Biochemist: The target is a response regulator from a candidate division NC10 bacterium, and the binder is a 69-residue minibinder.

Target: MDARLILVVDRDIAVRQSLIDLLSLEGHEVDGAEDAEAALLLLEQRRYELVIADVRMAGLDGPGLVAALHERFADSPPRVVFLTGQTFDPQYGGFLADLRAPMLMKPLRPGPALELITRVLAE

Starting design: PSRRELLERFYARQRAYFLSQAEKGKQYYQELLEEEGLTPEEREEYEAKIQYLSEFDEENFDYYLDEPR

Predicted complex (target, then binder):
Amino acid sequence: MDARLILVVDRDIAVRQSLIDLLSLEGHEVDGAEDAEAALLLLEQRRYELVIADVRMAGLDGPGLVAALHERFADSPPRVVFLTGQTFDPQYGGFLADLRAPMLMKPLRPGPALELITRVLAE
Amino acid sequence: PSRRELLERFYARQRAYFLSQAEKGKQYYQELLEEEGLTPEEREEYEAKIQYLSEFDEENFDYYLDEPR
Repeated sequence: MDARLILVVDRDIAVRQSLIDLLSLEGHEVDGAEDAEAALLLLEQRRYELVIADVRMAGLDGPGLVAALHERFADSPPRVVFLTGQTFDPQYGGFLADLRAPMLMKPLRPGPALELITRVLAE
Repeated sequence: PSRRELLERFYARQRAYFLSQAEKGKQYYQELLEEEGLTPEEREEYEAKIQYLSEFDEENFDYYLDEPR
């Protein structure tokens, strides 16, 4: 089985490292970025099959990163899974209703996270 | 590291993230309580949210993760 190349974008190091550890255990190669600017630099250097990104990336919203992905990789963009926080975080509330993409709720659970990511990679 | 060790670290990191976010939520509503012009209903709502967020700690995180409220 070939390793899939995955990019995790979240300002929280605990979230990034959790996904790096979990997905690396499954045999994937995983890079982390703390914000959208770092993510875009990595995307220029490597071809990712999946981007897992916090909807509130520093300096750009999740839709901002998605727009950049579609601009650069118009015919073959990486797949995207969004990370979102607890509903008691006022910064997430209205934004969640507008996304129509696969989402994982933080705090993460390993089973549901692996199920969703595996499904997305298989599509 | 073993699969068990990775999962233990995974859950510890999720606990740290969750508690950090609950603390930020409390700070947000505490700041709102200091604003002028609050209705009694708004004050009661913000105080209730602060109380709810204060119920989270390291001892009961696994409970919320396994049986979320």

How does this design sit?

Structural biologist: All the structures and binding outcomes here are predictions from modeled complexes, not measurements. The binder's first helix supplies most of the interface. Its Phe10 nestles among target Ser18, Leu22, Leu108, Arg109 and Pro110, while its Gln14 hydrogen-bonds to target Ser18 and the Leu108 backbone. Binder arginines pair with target Asp21 and Glu26, and farther along, the helix reaches target Pro107, Phe88 and Pro90.

Biochemist: What does the first round, p.Pro68Gly in the binder, do?

Structural biologist: The prediction is essentially unchanged, so the starting design remains the incumbent, our best so far. Neither residue, at the end of the third helix, keeps a lasting contact with the target.

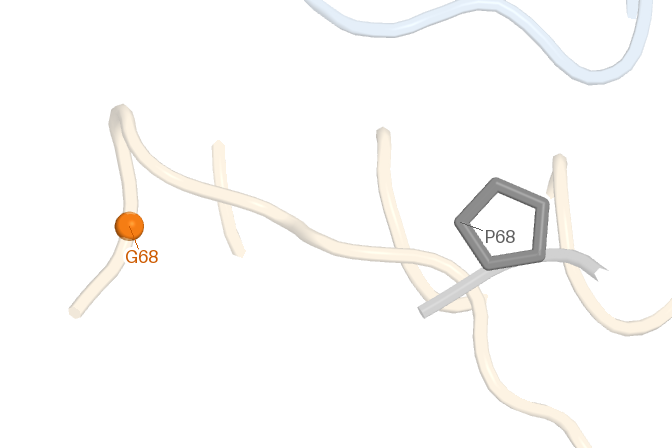
The p.Pro68Gly site, with the old binder overlaid on the new pose, shows old in gray and new in orange; target residues, blue in close-ups, are too distant to appear. Dashes in these pictures mark polar contacts in a single prediction; the discussion ignores those that don't recur across predictions.

Biochemist: And p.Ser20Arg?

Structural biologist: That swap is expected to help and is carried forward. Serine at this first-helix position has no stable partner, whereas the longer, positively charged arginine forms a salt bridge with target Asp12, the likely source of the gain.

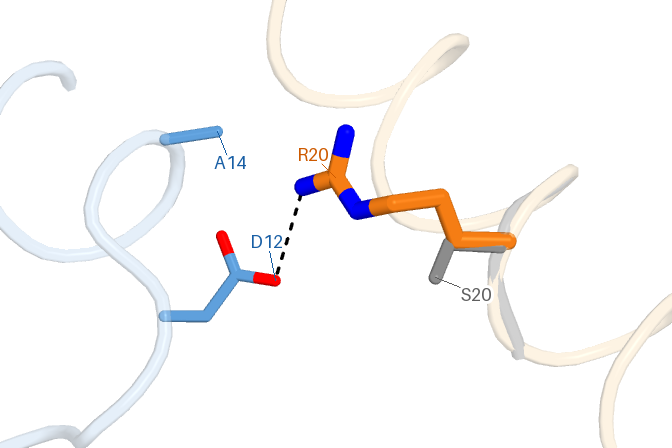
The p.Ser20Arg swap beside target Asp12 and Ala14.

Biochemist: What about p.Arg3Met/p.Phe10His/p.Ala22Ile/p.Tyr64Asn?

Structural biologist: A large predicted loss, so the incumbent stays. The variant cannot be placed reliably, leaving its contacts unknown. In the incumbent, Arg3 rests against target Leu25 and Phe10 fills a largely nonpolar patch. Polar histidine may suit that patch poorly, but any of the swaps could contribute.

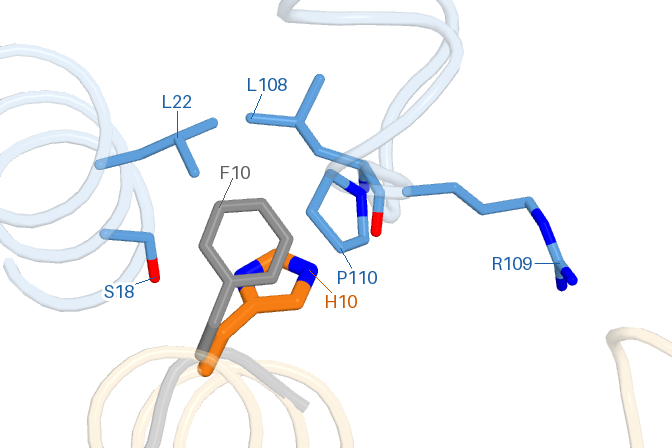
The p.Phe10His swap, overlaid on the earlier pose, near target Ser18, Leu22 and Leu108.

Biochemist: How does p.Phe10Met fare alone?

Structural biologist: It is disfavored by the calculation and dropped. Methionine keeps target Ser18, Leu22, Leu108 and Pro110 but loses Arg109. Binder Arg13 also leaves target Ser18, although binder Tyr63 gains contacts along target Pro107 to Arg109. In this setting, a flexible chain may fill the site less well than a flat ring.

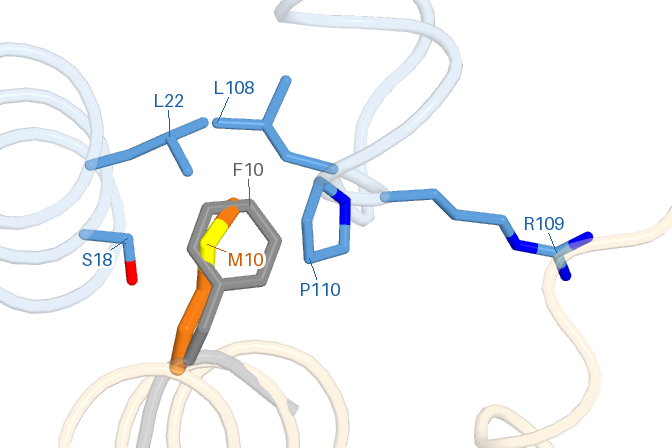
The p.Phe10Met swap among target Ser18, Leu22, Leu108, Arg109 and Pro110.

Biochemist: And p.Phe10Leu/p.Tyr11Phe/p.Arg20Asn?

Structural biologist: That set is expected to hurt badly and is discarded. No dependable pose emerges. The swaps remove the ring at binder position 10, the hydroxyl of a tyrosine lying against target Pro110, and the charge that pairs with target Asp12. Their effects cannot be separated.

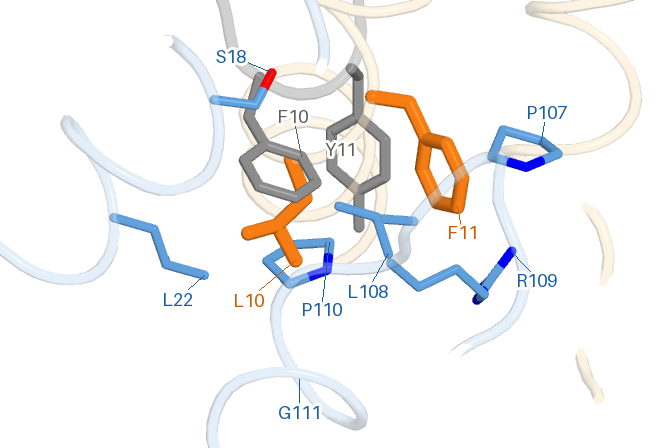
The p.Phe10Leu/p.Tyr11Phe swaps, overlaid on the earlier pose, near target Leu22, Leu108 and Pro110.

Biochemist: What comes of p.Leu7Tyr/p.Gln14Tyr/p.Tyr63His?

Structural biologist: The calculation disfavors it, and the incumbent holds. Beforehand, binder Leu7 meets target Pro110, binder Gln14 hydrogen-bonds to target Ser18 and Leu108, and binder Tyr63 has no regular partner. The new placement is uncertain, but a bulky tyrosine might not reproduce glutamine's bonding geometry.

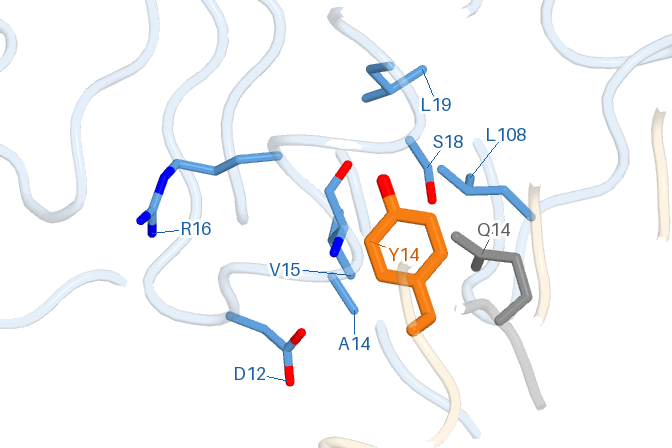
The p.Gln14Tyr swap, overlaid on the earlier pose, near target Val15, Ser18 and Leu108.

Biochemist: How about p.Phe10Met/p.Arg13Trp/p.Ala22Val/p.Phe56Leu?

Structural biologist: It is strongly disfavored by the calculation, and nothing is kept. Tryptophan cannot replace binder Arg13's salt bridge to target Asp21, which may compound the change at position 10. Binder Ala22 and the loop residue Phe56 only graze target Phe88 beforehand. Without a trustworthy new pose, the cause stays open.

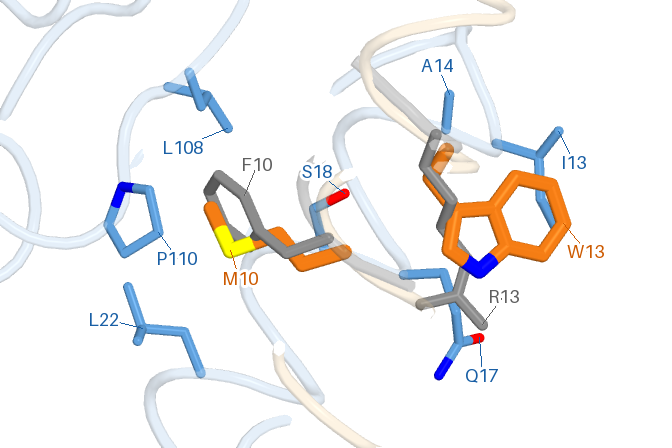
The p.Phe10Met/p.Arg13Trp swaps with target Gln17, Ser18, Leu22 and Leu108.

Biochemist: What does p.Ala22Val/p.Gly25Ala give?

Structural biologist: A predicted gain, and both swaps join the incumbent. These first-helix positions go from skimming target Phe88 to packing against it, although binder Arg13 loses target Ser18. A little extra nonpolar bulk probably fits the ring more snugly, though neither swap can be credited alone.

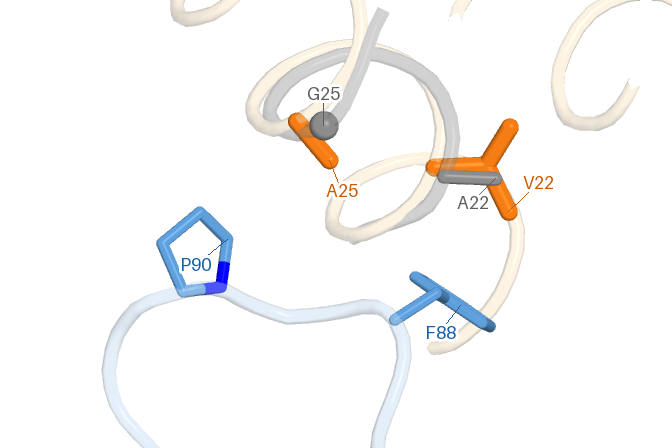
The p.Ala22Val/p.Gly25Ala swaps beside target Phe88 and Pro90.

Biochemist: And the round with p.Leu6Val/p.Glu36Gly/p.Leu65Phe?

Structural biologist: The calculation favors it, making this the incumbent. The smaller binder Val6 retains target Asp21 and Leu25 while giving up Leu22. Binder position 65, previously unengaged in the third helix, now hydrogen-bonds through its backbone to target Arg109. Loop position 36 stays unengaged. The new bond may matter, but it does not directly explain a preference for phenylalanine.

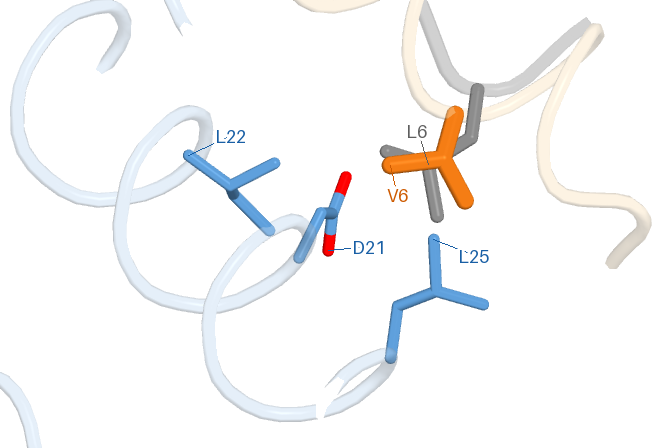
The p.Leu6Val swap with target Asp21, Leu22 and Leu25.

Biochemist: What happens with p.Phe18Thr/p.Arg20Gly/p.Tyr64Val/p.Glu67Lys?

Structural biologist: Together they are expected to hurt, so none stays. Binder Phe18 lies against target Gln86, Phe88 and Pro107, while the small threonine only brushes Gln86 and Pro107. Glycine forfeits the bridge to target Asp12. Binder position 64 loses a glancing touch on target Arg109, and position 67 remains free. The lost packing and charge pairing are plausible causes.

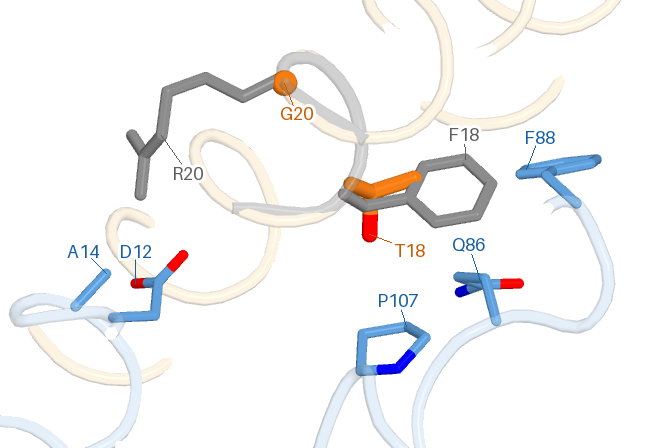
The p.Phe18Thr/p.Arg20Gly swaps with target Asp12, Gln86, Phe88 and Pro107.

Biochemist: And p.Arg20Phe/p.Val22Ile/p.Ala25Gly/p.Glu67Asp?

Structural biologist: This is a predicted loss, leaving the incumbent in place. Binder Ile22 still reaches target Phe88, but binder Gly25 does not, and phenylalanine offers nothing in place of the bridge to target Asp12. Binder position 67 again has no partner. The result fits a useful role for Arg20, without isolating it.

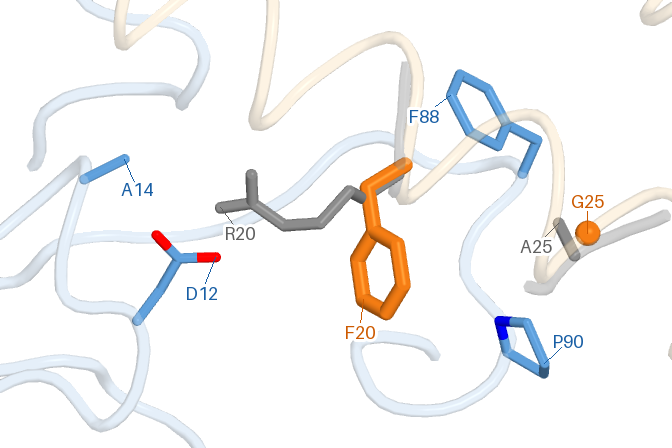
The p.Arg20Phe/p.Ala25Gly swaps with target Asp12, Ala14, Phe88 and Pro90.

Biochemist: How does p.Leu7His/p.Gln14Glu/p.Tyr17Phe/p.Ala25Leu do?

Structural biologist: The predicted loss is large, and the set is dropped. All four positions touch the target in the incumbent, with Tyr17 spanning target Asp12, Val15, Lys106 and Pro107. The variant's pose is unresolved. One possible cause is that charged glutamate cannot donate a hydrogen bond to a backbone carbonyl as glutamine can.

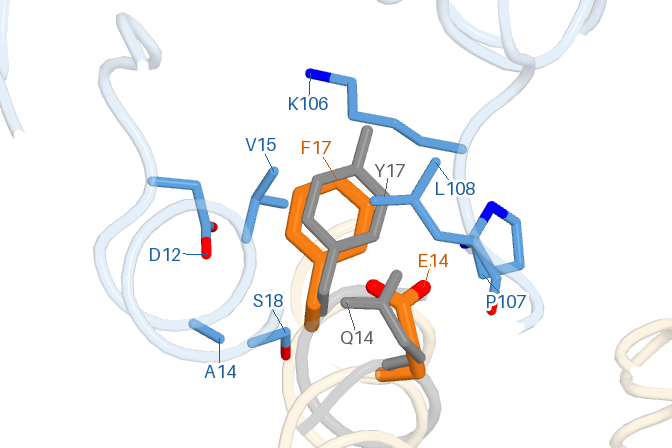
The p.Gln14Glu/p.Tyr17Phe swaps, overlaid on the earlier pose, near target Asp12, Ser18, Pro107 and Leu108.

Biochemist: What about p.Phe10Met/p.Phe18Tyr/p.Glu23Ala/p.Pro68Gly?

Structural biologist: The combination is favored by the calculation and becomes the incumbent. Binder Met10 keeps the ring's partners except target Ser18, binder Tyr18 retains only target Pro107, and position 23 stays uninvolved. Binder Gly68 gains a backbone-to-backbone hydrogen bond with target Gly111. Elsewhere, binder Phe56 and Tyr64 engage target Phe88 and Gln86 respectively, while binder Tyr11 and Ala25 lose their packing. Alone, Met10 is a predicted loss and Gly68 neutral, so the gain may depend on context or on the other swaps.

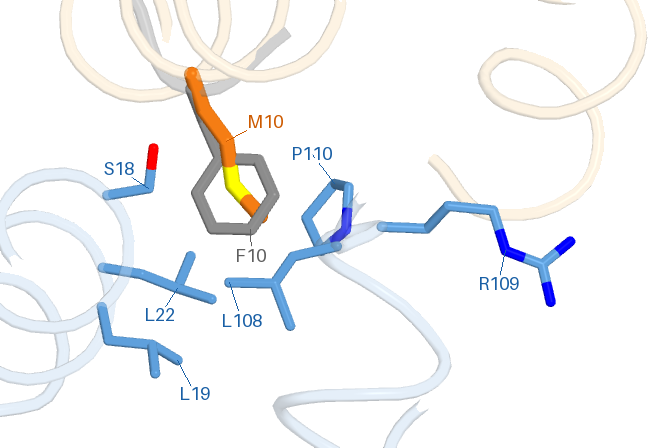
The p.Phe10Met swap near target Leu22, Leu108, Arg109 and Pro110.

Biochemist: And p.Pro1Met/p.Arg4Glu?

Structural biologist: The calculation is about indifferent, so the incumbent stands. Methionine, like proline, only skirts the target from the binder's tip, and position 4 has no lasting contact either way. Binder Val6 picks up target Leu22 while binder Arg3 loses its bridge to target Glu26, perhaps an even trade.

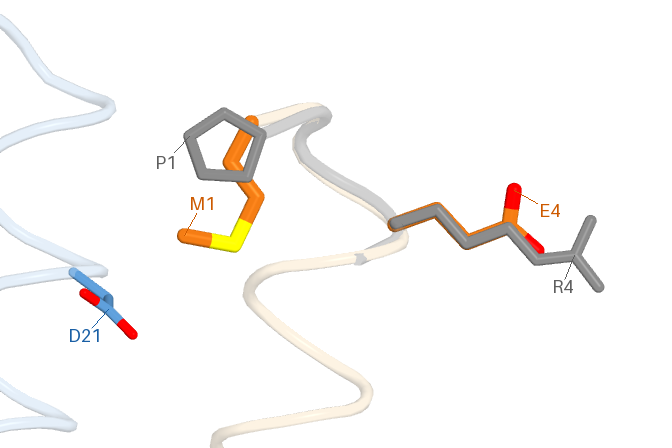
The p.Pro1Met/p.Arg4Glu swaps with target Asp21.

Biochemist: What does p.Pro1Met/p.Gly68Phe/p.Arg69Gln do?

Structural biologist: It is expected to hurt and is set aside. Binder Met1, Phe68 and Gln69 settle against target Asp21, Arg109 and Pro110 respectively. However, the backbone hydrogen bonds from binder positions 68 and 64 to target Gly111 and Arg109 disappear. The added packing apparently does not repay their loss.

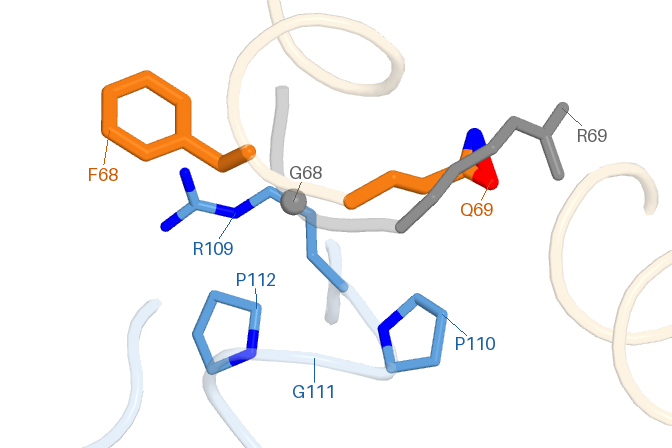
The p.Gly68Phe/p.Arg69Gln swaps beside target Arg109, Pro110, Gly111 and Pro112.

Biochemist: And p.Met10Phe/p.Val22Ile/p.Tyr28Phe/p.Phe65His?

Structural biologist: The calculation disfavors it heavily, and it is not kept. Binder Phe10 regains target Ser18, and positions 22 and 28 keep target Phe88 and Pro90. Binder His65 holds target Arg109 but loses Pro110. Hydrogen bonds also vanish from binder Gln14, Gln21 and Tyr64 to target Ala14, Gln91 and Gln86 respectively. That suggests a subtle shift in seating, attributable to no single swap.

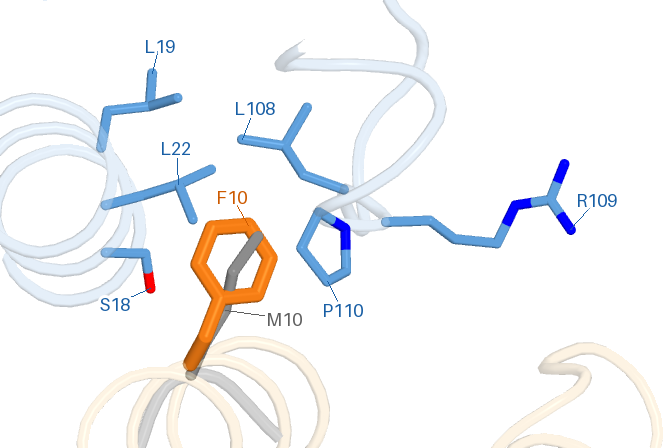
The p.Met10Phe swap among target Ser18, Leu22, Leu108 and Pro110.

Biochemist: Which design is best overall?

Structural biologist: The one carrying p.Leu6Val/p.Phe10Met/p.Phe18Tyr/p.Ser20Arg/p.Ala22Val/p.Glu23Ala/p.Gly25Ala/p.Glu36Gly/p.Leu65Phe/p.Pro68Gly. It is a large predicted gain over the start, with a confidently modeled interface.

Final design: PSRREVLERMYARQRAYYLRQVAKAKQYYQELLEEGGLTPEEREEYEAKIQYLSEFDEENFDYYFDEGR

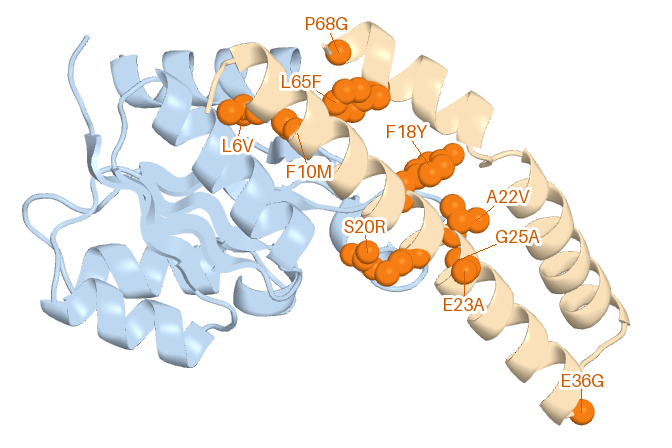
The whole final complex, with the target pale blue, the binder pale orange and side chains that differ from the start as orange spheres.

Biochemist: So what does this target want from a binder?

Structural biologist: The predictions favor a first helix that combines nonpolar packing with well-placed polar groups. Binder Arg20, opposite target Asp12, has the clearest support. The favored design also keeps its Arg3 and Arg13 against target Glu26 and Asp21, its Gln14 bonding to target Ser18 and nearby backbone, and aromatics at 17 and 18 against target Pro107. Binder position 10 suits a sizable nonpolar residue, phenylalanine or methionine depending on context. Near target Phe88, modest side chains at binder positions 22 and 25 are favored as a pair.

In the third helix, the favored arrangement lays binder Tyr64 and Phe65 along target Pro107 to Pro110, with binder Gly68 bonding to the backbone of target Gly111. The predictions argue against removing the salt-bridging arginines at 13 and 20, replacing Gln14, shrinking position 18, or trading backbone hydrogen bonds for bulk, though those cautions all rest on combined swaps.